# Substitutions in a minibinder against Streptomyces Immunity protein 50

The starting design was a 64-residue minibinder that sat against Immunity protein 50 from Streptomyces, pairing with two of its strand edges and laying a helix alongside. All structures and binding effects described here came from computational prediction, and none was measured in a laboratory.

Target sequence: MQWITLLNNPEGINAIYLQDPPDLHGVRIHEVSLQVEGPTLKLRFDLPAHPDHPPRKWLAQKYNTVQVELSFSGLKSISLSGFGTDISTDVSLTGEDGVNVKATSAGFHLQANATTAFVSKLSAYANEL

Starting binder: NSVTLSGGNTDTVTYKFPKDKNKKKKPFPFDAAKFDLTDKAGRKAFKAFLKSLRKRIKAYLKAN

This is the structural model for those sequences.
Amino acid sequence: MQWITLLNNPEGINAIYLQDPPDLHGVRIHEVSLQVEGPTLKLRFDLPAHPDHPPRKWLAQKYNTVQVELSFSGLKSISLSGFGTDISTDVSLTGEDGVNVKATSAGFHLQANATTAFVSKLSAYANEL
Amino acid sequence: NSVTLSGGNTDTVTYKFPKDKNKKKKPFPFDAAKFDLTDKAGRKAFKAFLKSLRKRIKAYLKAN
Repeated sequence: MQWITLLNNPEGINAIYLQDPPDLHGVRIHEVSLQVEGPTLKLRFDLPAHPDHPPRKWLAQKYNTVQVELSFSGLKSISLSGFGTDISTDVSLTGEDGVNVKATSAGFHLQANATTAFVSKLSAYANEL
Repeated sequence: NSVTLSGGNTDTVTYKFPKDKNKKKKPFPFDAAKFDLTDKAGRKAFKAFLKSLRKRIKAYLKAN
């Protein structure tokens, strides 16, 4: 099943796609945040597919790129090495014991297991002005 | 800058990936780190790691 089904609040993302949201292969991660409180991991990245059911506000602004921040809270474990400069990262979510997330690219590896995962930010912008 | 620190709070580290590949910045390397966060010792080690990581990020930004 899709990574979206592992989120506590999938409704905002489901509403902007006619079919399933895209798999998270080769996504552009903008930001990784590590927090003692929770403990919490946040990943902010662009979805690799344009929205095909955008809200009217996004159409009026001609926004074509969706950005998501996923928060993984109540972390049970985390492992990571180096922060790379590669713009393409493979992100995988699995539901084995809560939510497991793996993010990998050249020079960057992150894996975590969390009690819960949710969308903490959903926005859009115009790419390629 | 490819790395950003949260203001005033040593309990959070935020890393921003570089936007512009033309500026061939080196990655911010560190050896693999793994933490069991179900355990008080593991959470304490994670906190210490983030504190150390912030210091290393500051040094990296100053040098680059």

Along one edge, binder Asp11, Val13, Tyr15 and Phe17 made backbone hydrogen bonds with target Val36, Leu34, Val32 and His30. Along the other, binder Phe28, Phe30, Ala33, Phe35 and Leu37 paired with target Phe83, Gly82, Leu80, Ile78 and Lys76. From the binder's helix, Phe46, Phe49 and Leu50 reached target Ile78, Leu80 and Leu34, respectively. This design was the first reference, meaning the best design so far, from which each mutant was made and against which it was judged.

## The nonpolar surface along the strand edges

With L37F and L50F in place, the binder was predicted to bind far worse. In its loop, Phe37 kept the leucine's contacts with target Pro39 and Leu75 through Ile78, while Phe50 in the helix kept target Leu34 and traded Gln35 for Val36. Binder Phe46 and Phe49 lost target Ile78 and Leu80. The added bulk may have propped the helix away, though neither substitution was tested alone.

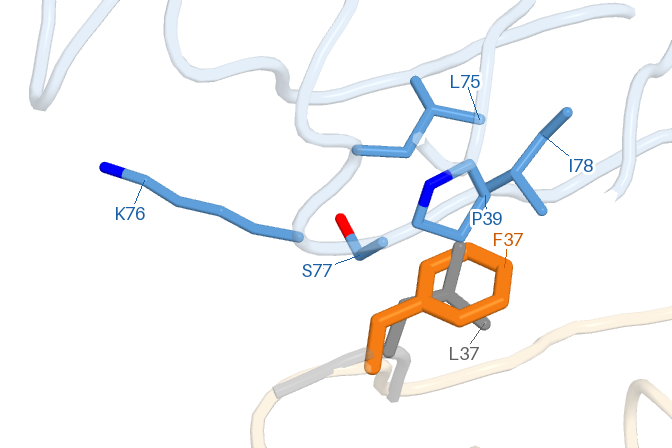
L37F beside target Pro39, Leu75, Lys76, Ser77 and Ile78, with the old side chain gray, the new one orange and target residues blue. The close-ups each come from a single predicted structure, whose polar contacts are dashed; the discussion ignores those that don't recur across predictions.

V3I, in the binder's N-terminal loop, disfavored binding in the model. Val3 had no stable contact, whereas Ile3 reached target Phe83. The binder also shifted, and its Asp11 and Thr12 let go of target Val36 and Gln35. The new N-terminal contacts apparently did not repay that loss at the start of the strand.

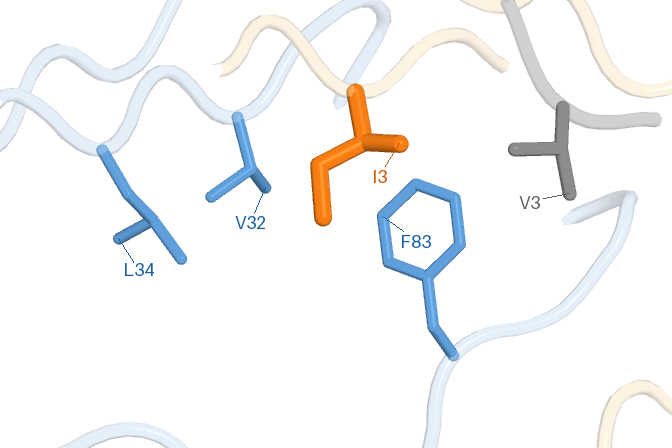
V3I with target Val32, Leu34 and Phe83, the old binder overlaid on the new pose.

The F49A mutant's computed affinity declined relative to the reference. Phe49 had rested on target Leu80, and alanine made no lasting contact. A methyl group was probably too short to cover that leucine from the helix.

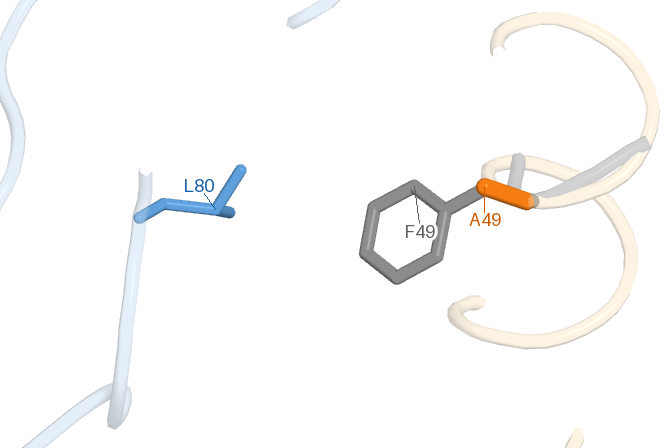
F49A beside target Leu80.

## The strand beside target Ile78 and its neighbors

With K34L, the binder was expected to bind about as well as before. Both lysine and leucine lay against target Ser79, which suggested that this strand position did not depend on a positive charge. The starting design remained the reference.

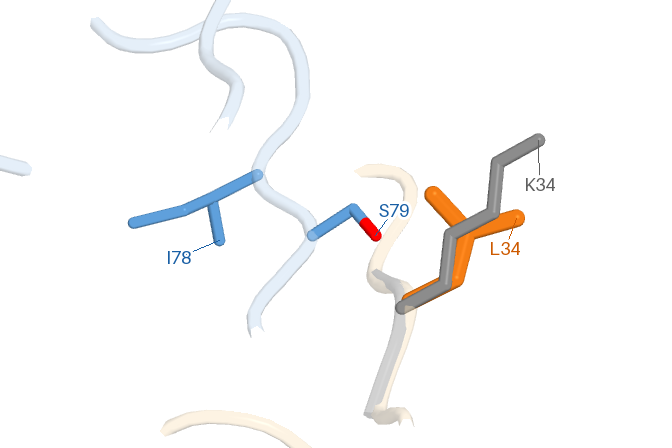
K34L with target Ile78 and Ser79.

K34R and F35M together weakened predicted binding. Arg34 still touched target Ser79, and Met35 kept both the backbone bond and the packing with target Ile78, but binder Leu37 lost its own contact with Ile78. Flexible methionine may have supported this patch less well than a ring, although its effect was not separated from the arginine's.

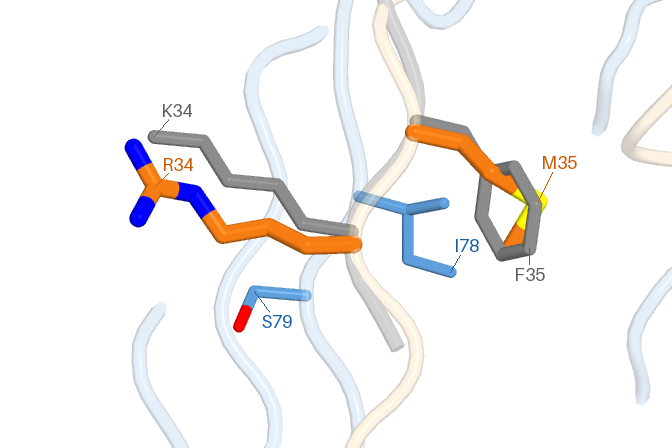
F35M and K34R with target Ile78 and Ser79.

For K21L with L37V, modelled affinity was on par with the reference. Leu21, in a loop, touched target Thr85 as well as Ile87. The shorter Val37 gave up target Ser77 and Ile78 but held Pro39, Leu75 and the backbone bond to Lys76. A smaller aliphatic residue seemed tolerable there, unless Leu21 masked a cost. Neither substitution was kept.

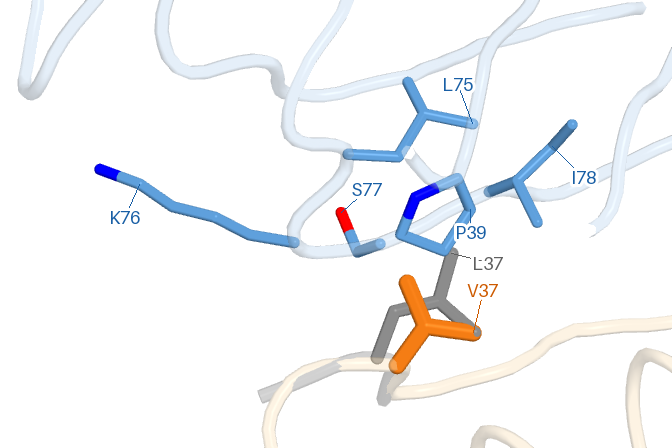
L37V with target Pro39, Leu75, Lys76, Ser77 and Ile78.

Carrying K19D and L37D, the binder was predicted to bind much more weakly. Asp37 retained only target Lys76, leaving the nonpolar Pro39, Leu75 and Ile78. In another loop, Asp19 lost the lysine's backbone hydrogen bond to target Arg28 and merely grazed His30. Binder Phe46 and Phe49 again came off target Ile78 and Leu80. Placing a carboxylate against a nonpolar patch was a likely cost, but K19D may have contributed.

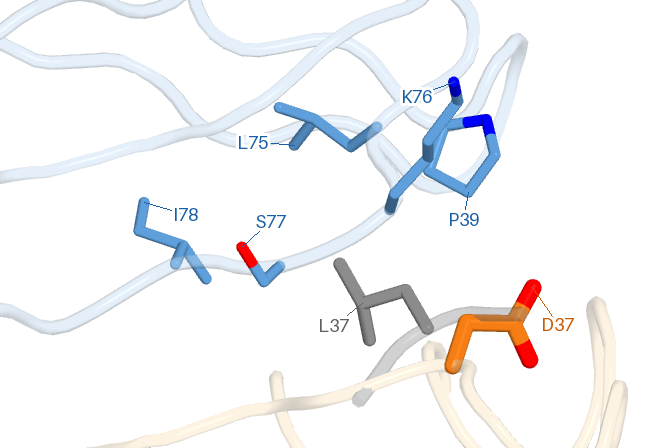
L37D with target Pro39, Leu75, Lys76, Ser77 and Ile78.

T38D and F49L strongly disfavored binding in the prediction. Loop residue Thr38 had touched target Lys76, and Phe49 had covered target Leu80. The mutant could not be placed reliably on the target, so there were no new contacts to explain the drop or assign it to either substitution.

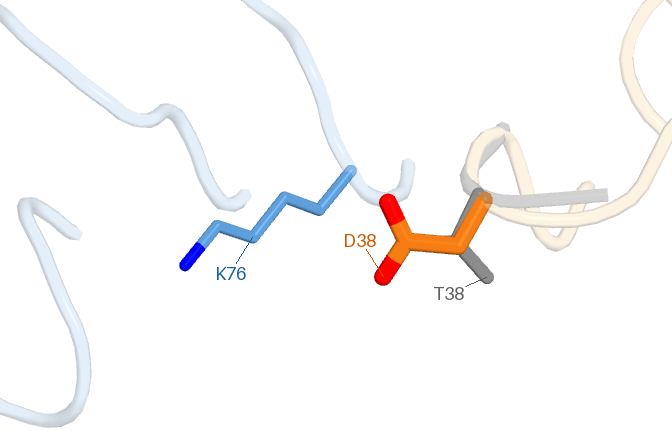
T38D with target Lys76.

## The binder's loops and helix

The K21P mutant's computed affinity improved over the reference. Proline touched target Ile87 just as lysine had, so the contacts did not explain the gain. Proline restricts backbone rotation and may have steadied the loop in a shape suited to binding. This mutant became the reference, and K21P was carried forward.

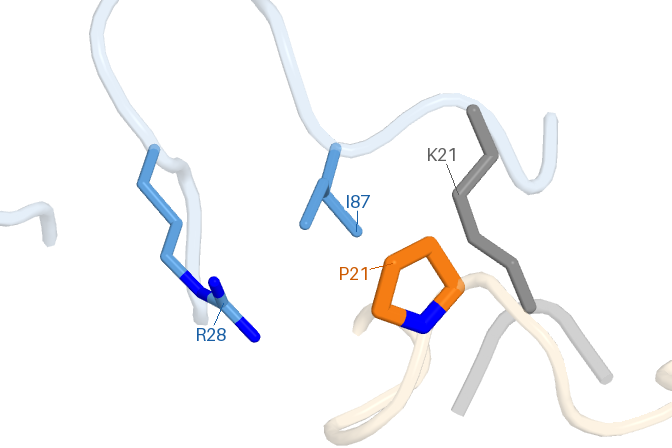
K21P with target Arg28 and Ile87.

With F30I added, the binder was expected to bind worse. The Phe30 ring had spread from its loop across target Leu80, Ser81, Gly82 and Phe83. Isoleucine kept the backbone bond to Gly82 but packed only against Phe83, and nearby binder Pro27 and Phe28 also lost packing. A shorter, beta-branched side chain seemed unable to span this stretch.

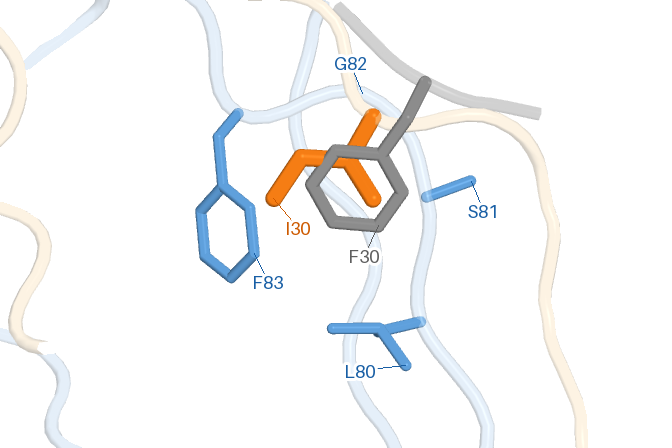
F30I with target Leu80, Ser81, Gly82 and Phe83.

L37Y and L50F together weighed heavily against predicted binding. Tyr37 touched only target Pro39 and lost the backbone bond to Lys76, while Phe50 again exchanged target Gln35 for Val36. The binder moved, and its Phe30 left target Leu80. Both mutants with rings at 37 and 50 had thus fared badly, perhaps through crowding, but because they shared L50F, the blame could not be placed on position 37.

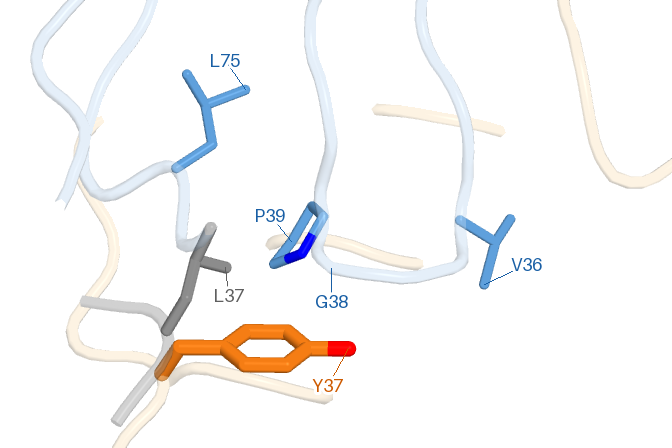
L37Y with target Val36, Gly38, Pro39 and Leu75, the old binder overlaid on the new pose.

## Around target Phe83

For Y15I with A32K, modelled affinity rose above that of the reference. On the binder's strand, Ile15 kept the backbone pairing with target Val32 and the packing against Phe83, giving up tyrosine's hydrogen bond to the Gly84 backbone. Loop residue Ala32 had only brushed target Leu80 and Ser81, whereas the longer Lys32 reached His109. Binder Phe17 also gained target Phe83 while losing Phe108. A smaller residue at 15 may have made room for that ring, or the lysine's reach may have helped. Both substitutions joined K21P in the new reference, their separate contributions unknown.

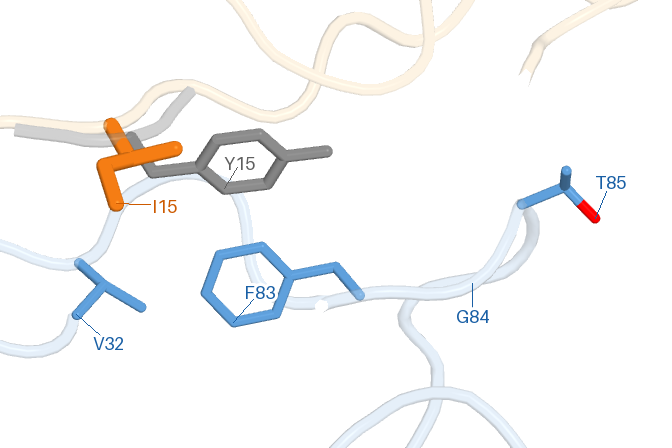
Y15I with target Val32, Phe83, Gly84 and Thr85.

With G7D and F30M in place, the binder was predicted to bind worse. Neither glycine nor aspartate at loop position 7 held a contact with the target. Met30 covered target Leu80 through Phe83 as the ring had, but lacked the backbone bond to Gly82, and binder Pro27 lost target Gly84 and Thr85.

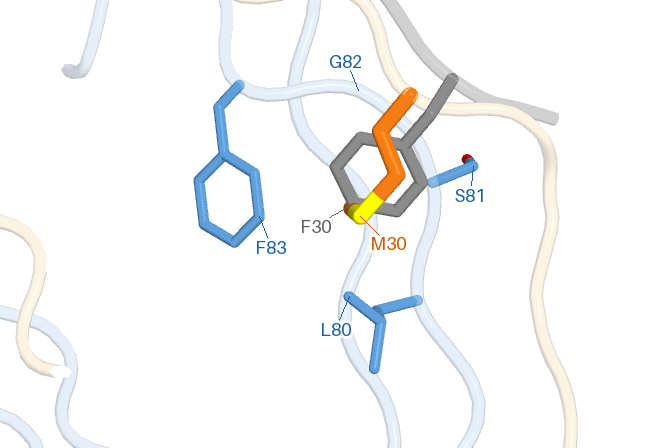
F30M, from the double mutant, with target Leu80, Ser81, Gly82 and Phe83.

F30M alone had a roughly neutral influence on computed binding and was not kept. Here Met30 packed against only target Leu80 and Ser81 but preserved the Gly82 backbone bond. The comparison implicated G7D in the preceding decline, at least alongside Met30, possibly because that loop needed glycine's backbone freedom.

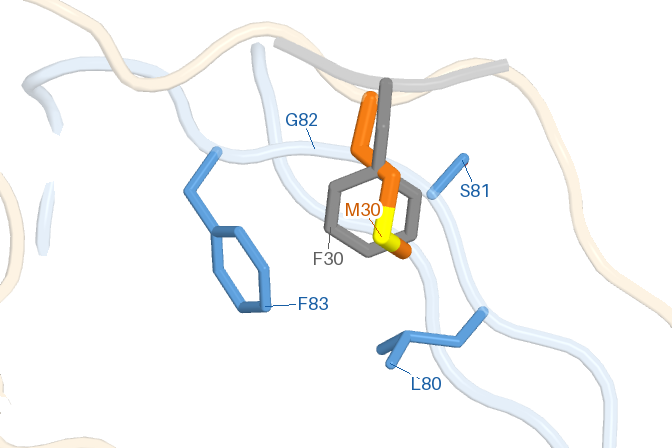
F30M with target Leu80, Ser81, Gly82 and Phe83.

The F30P mutant's predicted affinity fell below the reference. The ring's broad contact shrank to a glancing touch on target Gly82. Proline has no amide hydrogen to donate and little reach, which plausibly cost both the backbone bond and the packing.

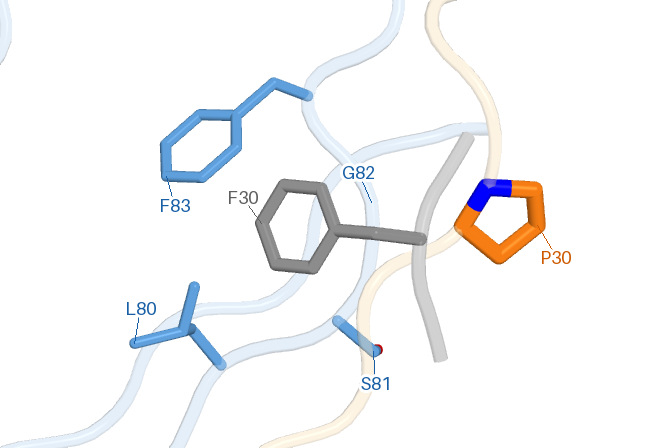
F30P with target Leu80, Ser81, Gly82 and Phe83.

## The charged side chains along the edges

With K16R, the binder was expected to bind about the same. Lys16 had leaned from its strand against target Glu31, and arginine added a salt bridge to it. It also came close to target Arg44, whose positive charge may have cancelled the benefit. The reference stayed unchanged.

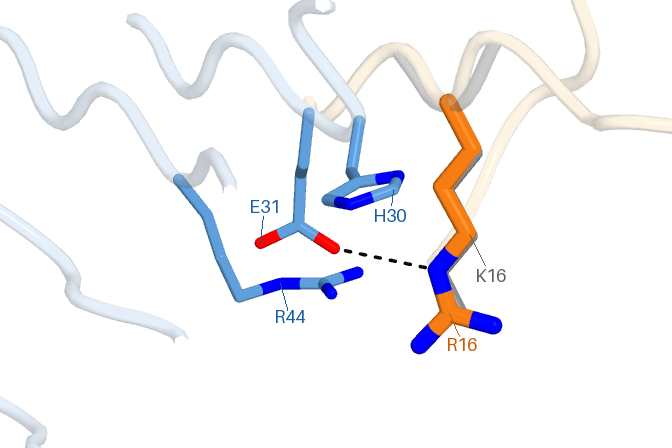
K16R with target His30, Glu31 and Arg44.

K16R combined with T38E left modelled binding about level. Arg16 again bridged to target Glu31 near Arg44, while Glu38 lay against target Lys76 as threonine had, without forming a salt bridge. Judged against K16R alone, the glutamate appeared to add little, and neither substitution was retained.

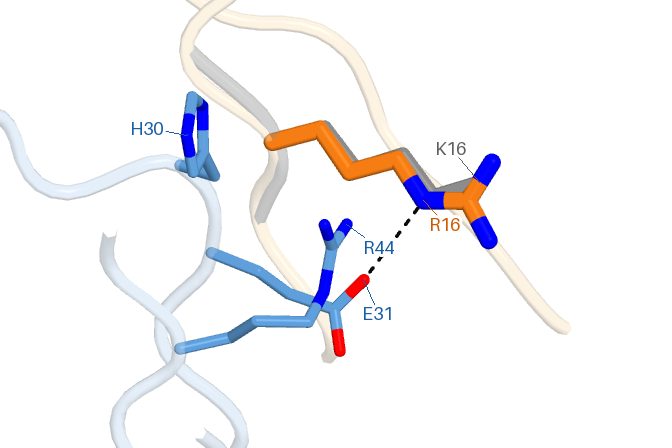
K16R, from the double mutant, with target His30, Glu31 and Arg44.

## The whole interface

The best design overall carried K21P, Y15I and A32K. It was predicted to bind better than the start, with a confidently modelled interface.

Final binder: NSVTLSGGNTDTVTIKFPKDPNKKKKPFPFDKAKFDLTDKAGRKAFKAFLKSLRKRIKAYLKAN

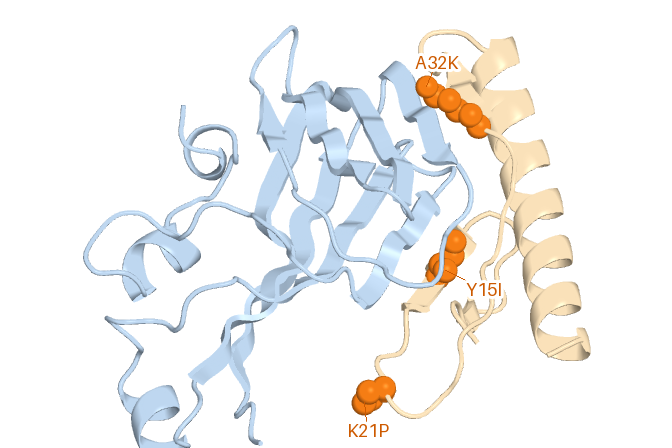
The final complex, with the target pale blue, the binder pale orange and the side chains from Y15I, K21P and A32K as orange spheres.

The predictions favored a binder that paired its backbone with both target edges, His30 to Val36 and Lys76 to Phe83, and covered the adjoining nonpolar side chains. Binder position 30 suited phenylalanine or methionine, long enough to reach target Leu80. Position 37 suited leucine, or possibly valine, against target Pro39 and Leu75. The best design also kept phenylalanine at 35 and 49, leucine at 50, and the broadly engaged Phe17, which was never varied. Its gains came from proline at 21 and from isoleucine at 15 together with lysine at 32, while Arg16, Leu34 and Glu38 were merely tolerated.

The predictions argued against alanine at binder position 49, isoleucine or proline at 30, isoleucine at 3, aspartate at 7 alongside Met30, and Arg34 with Met35. The combinations they disfavored most were aromatic rings at both 37 and 50, aspartates at both 19 and 37, and Asp38 with Leu49.